# Mutating an antibody against a DUF3263 protein

The target is a DUF3263 domain-containing protein from *Nocardioides*.

Target sequence (residues written without a prefix): MEAITEGLTEFDREILELERQWWKYPAAKESAIRERWDISATRYYQLLNVLIDRPEALEYDPMLVRRLHRVRDARRDRRSQDRALST

Starting antibody Fv (heavy chain H: and light chain L:, each numbered sequentially): VH: EVQLVESGGGLVQPGGSLRLSCAASGFTSTNNRSTWVRQAPGKGLEWVSVILGAGQTNYADSVKGRFTISRHNSKNTLFLQMNSLRAEDTAVYYCARDLRDNDRFVWGQGTTVTVSS VL: DIQMTQSPSSLSASVGDRVTITCRASQSIGSFLNWYQQKPGKAPKLLIFAASSLQTGAPSRFSGSGSGTDFTLTISSLQPEDFATYYCQQTLDILRETFGQGTKLEIK

The predicted pose of the binder on its target:
Amino acid sequence: MEAITEGLTEFDREILELERQWWKYPAAKESAIRERWDISATRYYQLLNVLIDRPEALEYDPMLVRRLHRVRDARRDRRSQDRALST
Amino acid sequence: EVQLVESGGGLVQPGGSLRLSCAASGFTSTNNRSTWVRQAPGKGLEWVSVILGAGQTNYADSVKGRFTISRHNSKNTLFLQMNSLRAEDTAVYYCARDLRDNDRFVWGQGTTVTVSS
Amino acid sequence: DIQMTQSPSSLSASVGDRVTITCRASQSIGSFLNWYQQKPGKAPKLLIFAASSLQTGAPSRFSGSGSGTDFTLTISSLQPEDFATYYCQQTLDILRETFGQGTKLEIK
Repeated sequence: MEAITEGLTEFDREILELERQWWKYPAAKESAIRERWDISATRYYQLLNVLIDRPEALEYDPMLVRRLHRVRDARRDRRSQDRALST
Repeated sequence: EVQLVESGGGLVQPGGSLRLSCAASGFTSTNNRSTWVRQAPGKGLEWVSVILGAGQTNYADSVKGRFTISRHNSKNTLFLQMNSLRAEDTAVYYCARDLRDNDRFVWGQGTTVTVSS
Repeated sequence: DIQMTQSPSSLSASVGDRVTITCRASQSIGSFLNWYQQKPGKAPKLLIFAASSLQTGAPSRFSGSGSGTDFTLTISSLQPEDFATYYCQQTLDILRETFGQGTKLEIK
């Protein structure tokens, strides 16, 4: 059962709700973000990075926030492995 | 050049209603995120309301339930319907519209609302 | 909700002074902060966006710094036209982009 913490804004919760959805295509997610909030994907991910590093976000949805941290870490690791490959 | 012009301010009794308009020109789109901000005499800026590109709205607690923001995209006009007005609603009301560039907004020059018996 | 607190509420200074105004957010807002200048009877004018980026046309004596919760607007050498009220605004929460209460800068 999810609990609403007093540290999160309405916008914070809307971002986390959007992240709970399964997004098969990055372009579809970016279009939804633009349509809903009129912001760029770049701005959205900057907002998301600020949000998921707050203790209140982890308290609100620990499974989601931990998953989002893992996705961020995996992208960094993949970039490091890709850069090490010479072809 | 982009421009916003507010109108519809005036003198109204407590409990009355007013509808503010904000006409926009020079913008490449008509559904930009748009905001009302007010300033009571001698006081600071107070965020009042927002309407997003897809139509989602939000309000300051002090006006929620009494004010309604809306937009007519084909006329490029933003509105603020103000009902059940109180003396503390006396202010200059500014509209502001997002340029879609680093959270920069264009501001109008304001329209004055006076709520007094 | 994100509350923005400016300090000081008012400040007296002389032409040529270095002036520092601060803004504190009730939670981290990253660099999502704008600074505005407002003169009597006029709409606010953007000076700084994204915490530290100088708006086109704003004088280079204005600078912004900070991230997270603590932000500073600095005027390096105060000019007569700089006597105004200054506001910070958080832009992190696009559903409630709140302002600080303002800092009135007066001639000494």

All structures and binding outcomes here are computed predictions, not measurements.

## Heavy and light loops on the target's helices

Q: H:L52, in CDR-H2, rests against target W37. How is H:L52→S predicted to change binding?

A: It erodes predicted binding severely, so the starting antibody remains the working design. The candidate has no reliable pose. Small, polar serine probably cannot cover the tryptophan ring as leucine does.

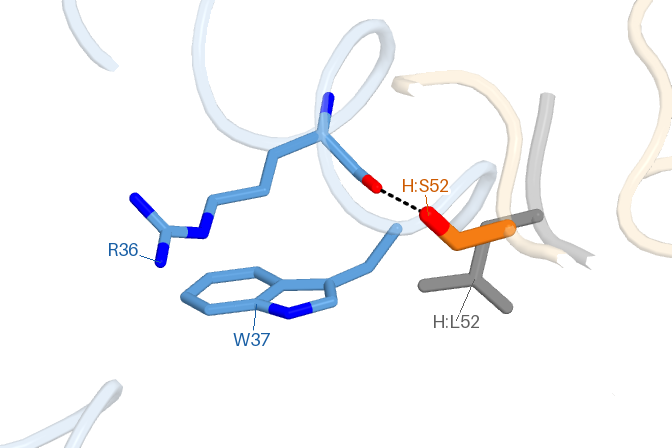
H:L52→S beside target R36 and W37, with the old side chain gray, the new one orange and target residues blue. In every panel, a dashed line is a polar contact in that particular model; only those that persist from model to model count as bonds in the text.

Q: H:D98, in CDR-H3, sits near the similarly charged target D38, while L:D93, in CDR-L3, lies against target T9. Would H:D98→Y/L:D93→Y make predicted binding worse or better?

A: Worse, and both mutations are dropped. The new contacts are uncertain. Removing a repulsion could help in principle, but two bulky rings arrive together, and their effects cannot be separated.

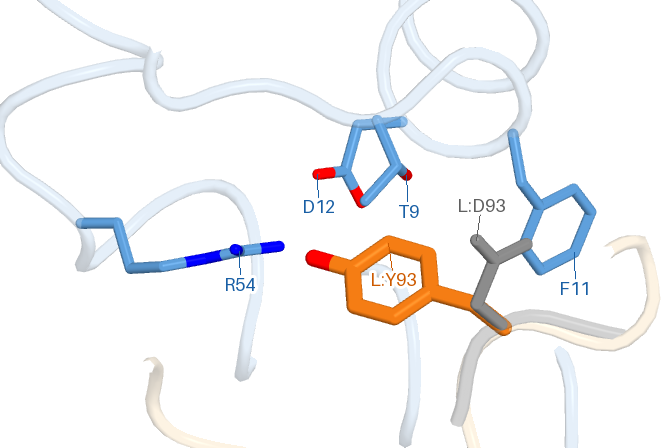
L:D93→Y, overlaid on the earlier pose, with target T9, F11, D12 and R54.

Q: H:A54, in CDR-H2, touches target E35, whereas L:R96, in CDR-L3, has no consistent target partner. Does H:A54→R/L:R96→Q hurt binding?

A: Yes, it hurts predicted binding, and the working design stands. Arginine beside glutamate suggests a salt bridge, but no dependable pose supports one. The arginine may be crowded, or L:R96 may help shape its own loop.

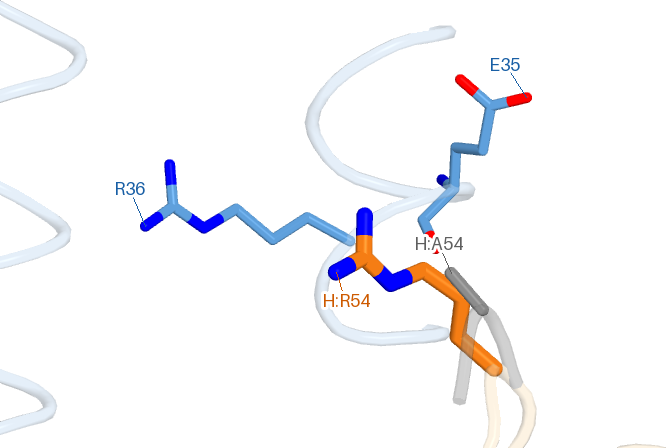
H:A54→R beside target E35 and R36.

Q: L:F32, in CDR-L1, lies across target R43, Q46 and L47, and L:D93 meets T9. Does the L:F32→W/L:D93→Y candidate enhance binding?

A: No, predicted binding falls sharply, and the candidate is set aside. It cannot be placed on the target with confidence. Both side chains grow, so crowding at either site is plausible.

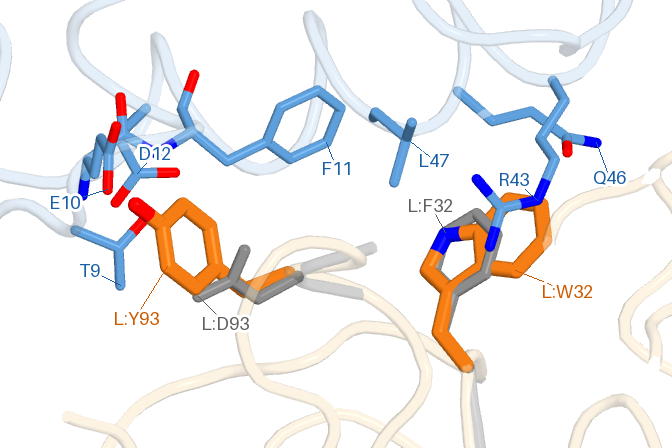
L:F32→W/L:D93→Y, overlaid on the earlier pose, with target T9, E10, F11, D12, R43, Q46 and L47.

## Around target D38 and R43

Q: H:N32, in CDR-H1, grazes target D38, and H:D103, in CDR-H3, forms a salt bridge with R43. Briefly, what does H:N32→T/H:D103→G do to binding?

A: It boosts predicted binding, and both mutations enter the working design. H:T32 still only grazes D38, and H:G103 hardly reaches R43, but their neighbors rearrange. H:D98 trades its repulsion with D38 for a salt bridge to R43, H:D101 settles against I39, and H:R33 hydrogen-bonds to the D38 backbone. The bridge from H:R100 to D38 and the packing of L:D93 against T9 are lost. Glycine's flexibility may let CDR-H3 reseat, though neither mutation is tested alone.

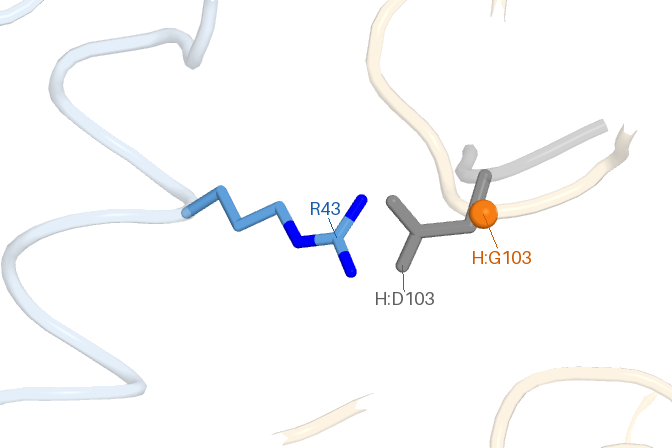
H:D103→G beside target R43.

Q: L:T91, in CDR-L3, hydrogen-bonds through its backbone to target R43. Hypothetically, would L:T91→L make binding worse or better?

A: Neither: predicted binding is about the same, and threonine stays. Leucine keeps the bond, as a backbone interaction readily allows, and L:D93 regains its packing against T9 without evident benefit.

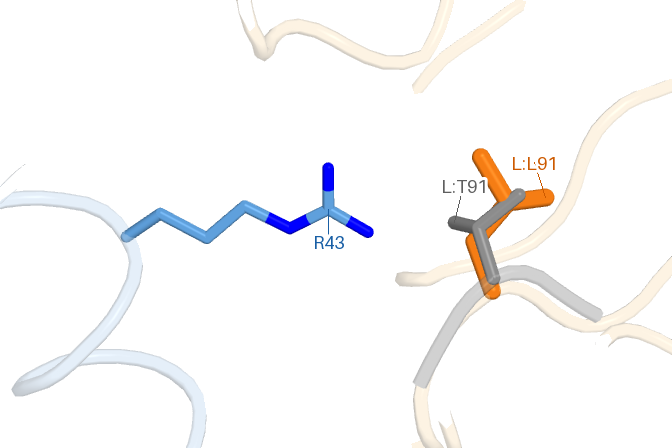
L:T91→L beside target R43.

Q: H:D101, in CDR-H3, now touches target I39, hydrogen-bonds to the side chain and backbone of S40, and forms a salt bridge with R43. L:D93 brushes T9 and F11. Does H:D101→E/L:D93→Y hurt binding?

A: Yes, predicted binding suffers greatly, and neither mutation is kept. No trustworthy pose emerges. Glutamate preserves the charge, but its extra carbon could misalign closely spaced hydrogen bonds. However, L:D93→Y appears in two earlier setbacks and may contribute here too.

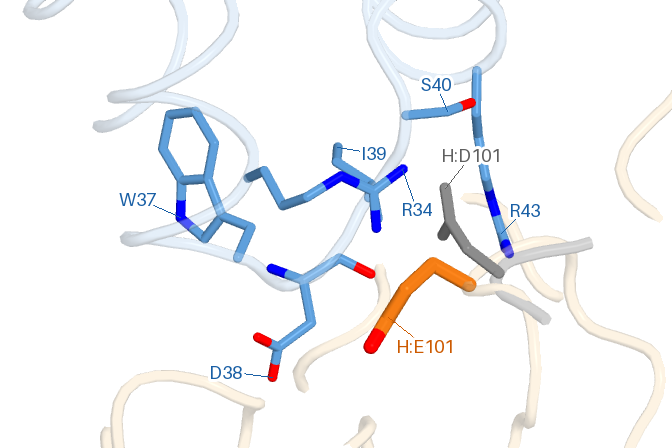
H:D101→E, overlaid on the earlier pose, with target R34, W37, D38, I39, S40 and R43.

## Around target T9, E10 and F11

Q: H:N58, in CDR-H2, only just reaches target E10. Does the H:N58→H candidate enhance binding?

A: Yes, it enhances predicted binding and becomes the working design. Histidine hydrogen-bonds to E10, probably because its ring carries a donor slightly farther than asparagine does. This apparently outweighs the loss of packing between H:A54 and target R36.

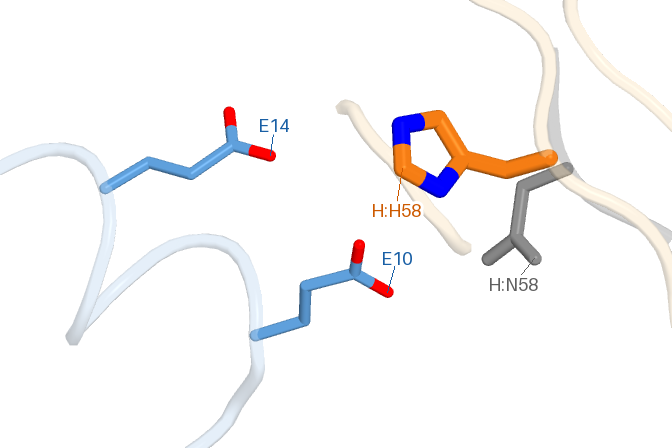
H:N58→H beside target E10 and E14.

Q: H:T32 now hydrogen-bonds to target D38 through both backbone and side chain. L:L95, in CDR-L3, covers E10 and F11. How does H:T32→V/L:L95→P change binding?

A: It erodes modelled binding severely and is discarded. Valine merely skims D38, and proline retains only F11. A backbone bond from H:G53 to D38 also disappears, as does the packing of L:I94 against W37. Valine lacks threonine's hydroxyl and proline restricts the backbone, so either could be responsible.

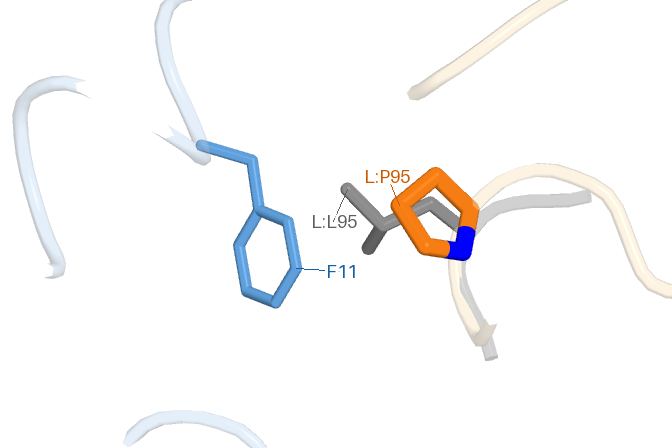
L:L95→P beside target F11, with the old binder overlaid on the new pose.

Q: L:T91 makes its backbone bond to target R43, while L:D93 lightly touches T9 and F11. Would L:T91→I/L:D93→G make predicted binding worse or better?

A: Much worse, so the working design is unchanged. The pose is too uncertain to assign contacts. A bulkier branched residue together with a flexible glycine might distort CDR-L3.

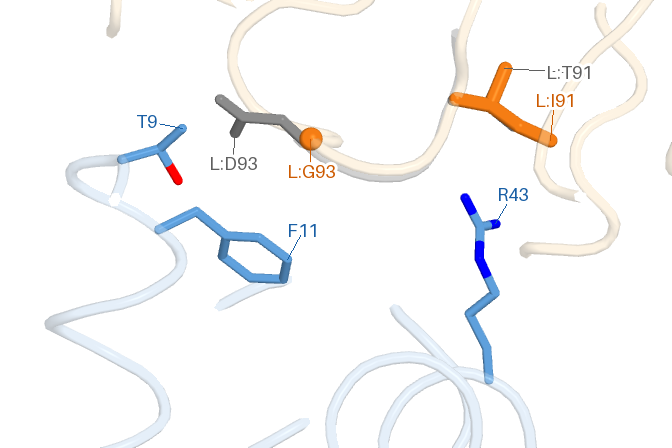
L:T91→I/L:D93→G with target T9, F11 and R43.

Q: L:D93 has only those glancing contacts with target T9 and F11. Does L:D93→S alone hurt binding?

A: Yes, predicted binding drops steeply, and aspartate stays. Serine brushes the same residues, so the contacts do not explain the loss. Aspartate may support the loop's shape or the local charge balance. That would fit the setbacks involving tyrosine or glycine here, without clearing their partner mutations.

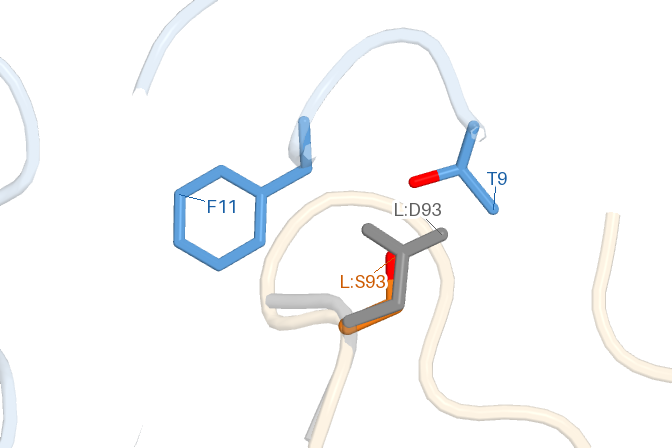
L:D93→S beside target T9 and F11.

## From target W37 to V50

Q: H:T32 hydrogen-bonds to target D38, and H:L52 leans on W37. Does the H:T32→S/H:L52→S candidate enhance binding?

A: No, it greatly reduces predicted binding and is dropped. H:S32 scarcely reaches D38, H:S52 only grazes W37 and D38, and H:R33 loses its bond to the D38 backbone. H:L52→S is already costly alone, so whether serine could serve at H:32 remains open.

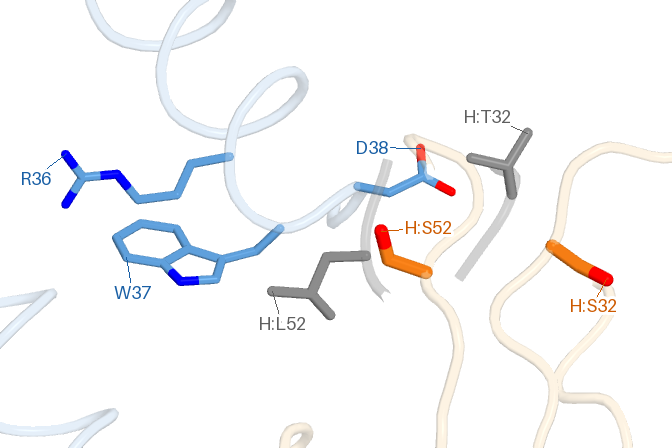
H:T32→S/H:L52→S with target R36, W37 and D38.

Q: L:S28, in CDR-L1, skims target V50, and L:E97, in CDR-L3, forms a salt bridge with R43. In short, how does L:S28→D/L:E97→Y affect binding?

A: It weakens predicted binding and is not adopted. L:D28 still skims V50, while L:Y97 finds no lasting partner. L:Q27 gains packing against R54, but H:D98 loses its bridge to R43, H:D101 a bond to S40, and H:R33 its packing against D38. Replacing the glutamate may unsettle the network around R43, although its effect is not isolated.

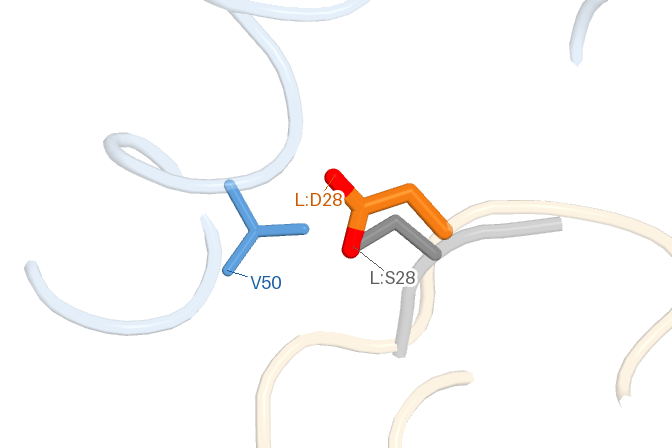
L:S28→D beside target V50.

## Between target F11 and L47

Q: L:I94, in CDR-L3, nestles against target F11, W37 and I39. Would L:I94→L make predicted binding worse or better?

A: Better, and leucine joins the working design. It keeps F11 and I39 and exchanges W37 for L47. The two side chains are equal in size, so branching farther from the backbone probably suits this hydrophobic patch.

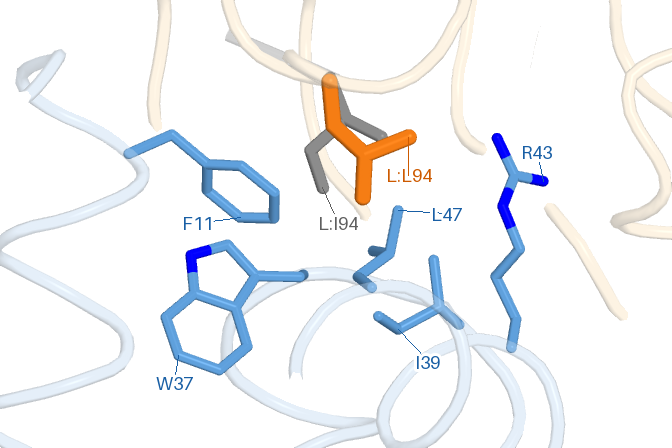
L:I94→L with target F11, W37, I39, R43 and L47.

Q: L:L94 now sits among target F11, I39 and L47. Does L:L94→F hurt binding?

A: Yes, predicted binding is far weaker, and leucine stays. No convincing pose is found. Phenylalanine is also hydrophobic, but its rigid ring is probably too large for the space.

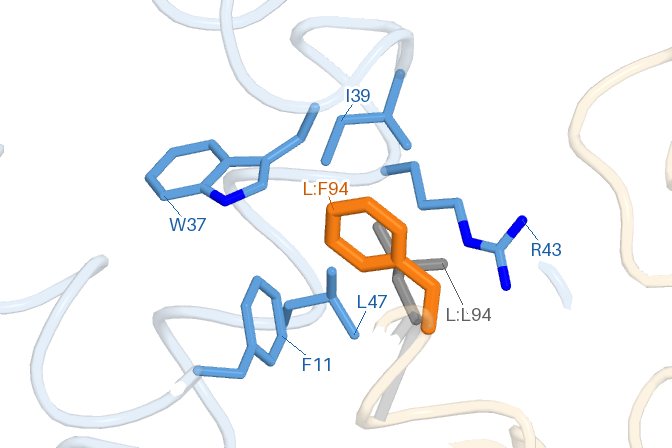
L:L94→F with target F11, W37, I39, R43 and L47.

## The whole interface

The best design carries H:N32→T/H:N58→H/H:D103→G/L:I94→L. It is predicted to bind far better than the starting antibody, with moderate confidence in the modelled interface.

Its sequence: VH: EVQLVESGGGLVQPGGSLRLSCAASGFTSTNTRSTWVRQAPGKGLEWVSVILGAGQTHYADSVKGRFTISRHNSKNTLFLQMNSLRAEDTAVYYCARDLRDNGRFVWGQGTTVTVSS VL: DIQMTQSPSSLSASVGDRVTITCRASQSIGSFLNWYQQKPGKAPKLLIFAASSLQTGAPSRFSGSGSGTDFTLTISSLQPEDFATYYCQQTLDLLRETFGQGTKLEIK

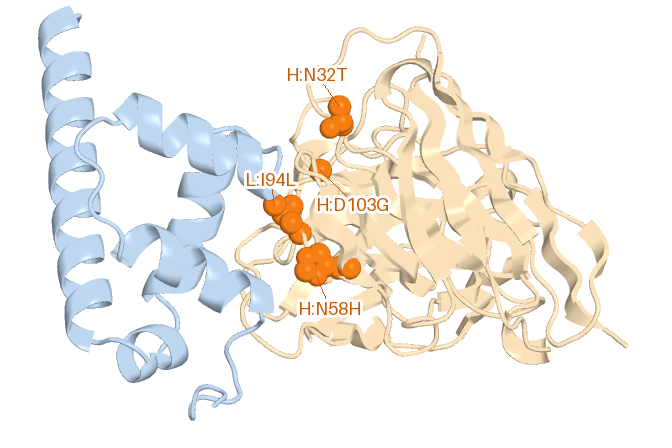
The final complex, with the target pale blue, the binder pale orange and side chains that differ from the start as orange spheres.

The predictions favor closely fitted hydrophobic side chains: leucine at H:52 against target W37, and leucine at L:94 among F11, I39 and L47. L:F32 and L:L92 extend this packing over L47 and V50, and L:L95 covers E10 and F11.

They also favor well-placed polar partners. Target R43 takes salt bridges from H:D98 and H:D101, while H:103 can be glycine, at least alongside H:T32. Target D38 takes hydrogen bonds from H:T32 and H:R33, and E10 takes one from histidine at H:58. Aspartate is preferred at L:93 despite its modest contacts.

The clearest things to avoid are serine at H:52 or L:93 and phenylalanine at L:94. Paired mutations argue more tentatively against enlarging H:A54, H:D101 or L:F32, removing the hydroxyl of H:T32 or the charge of H:D98 or L:E97, and placing proline at L:95.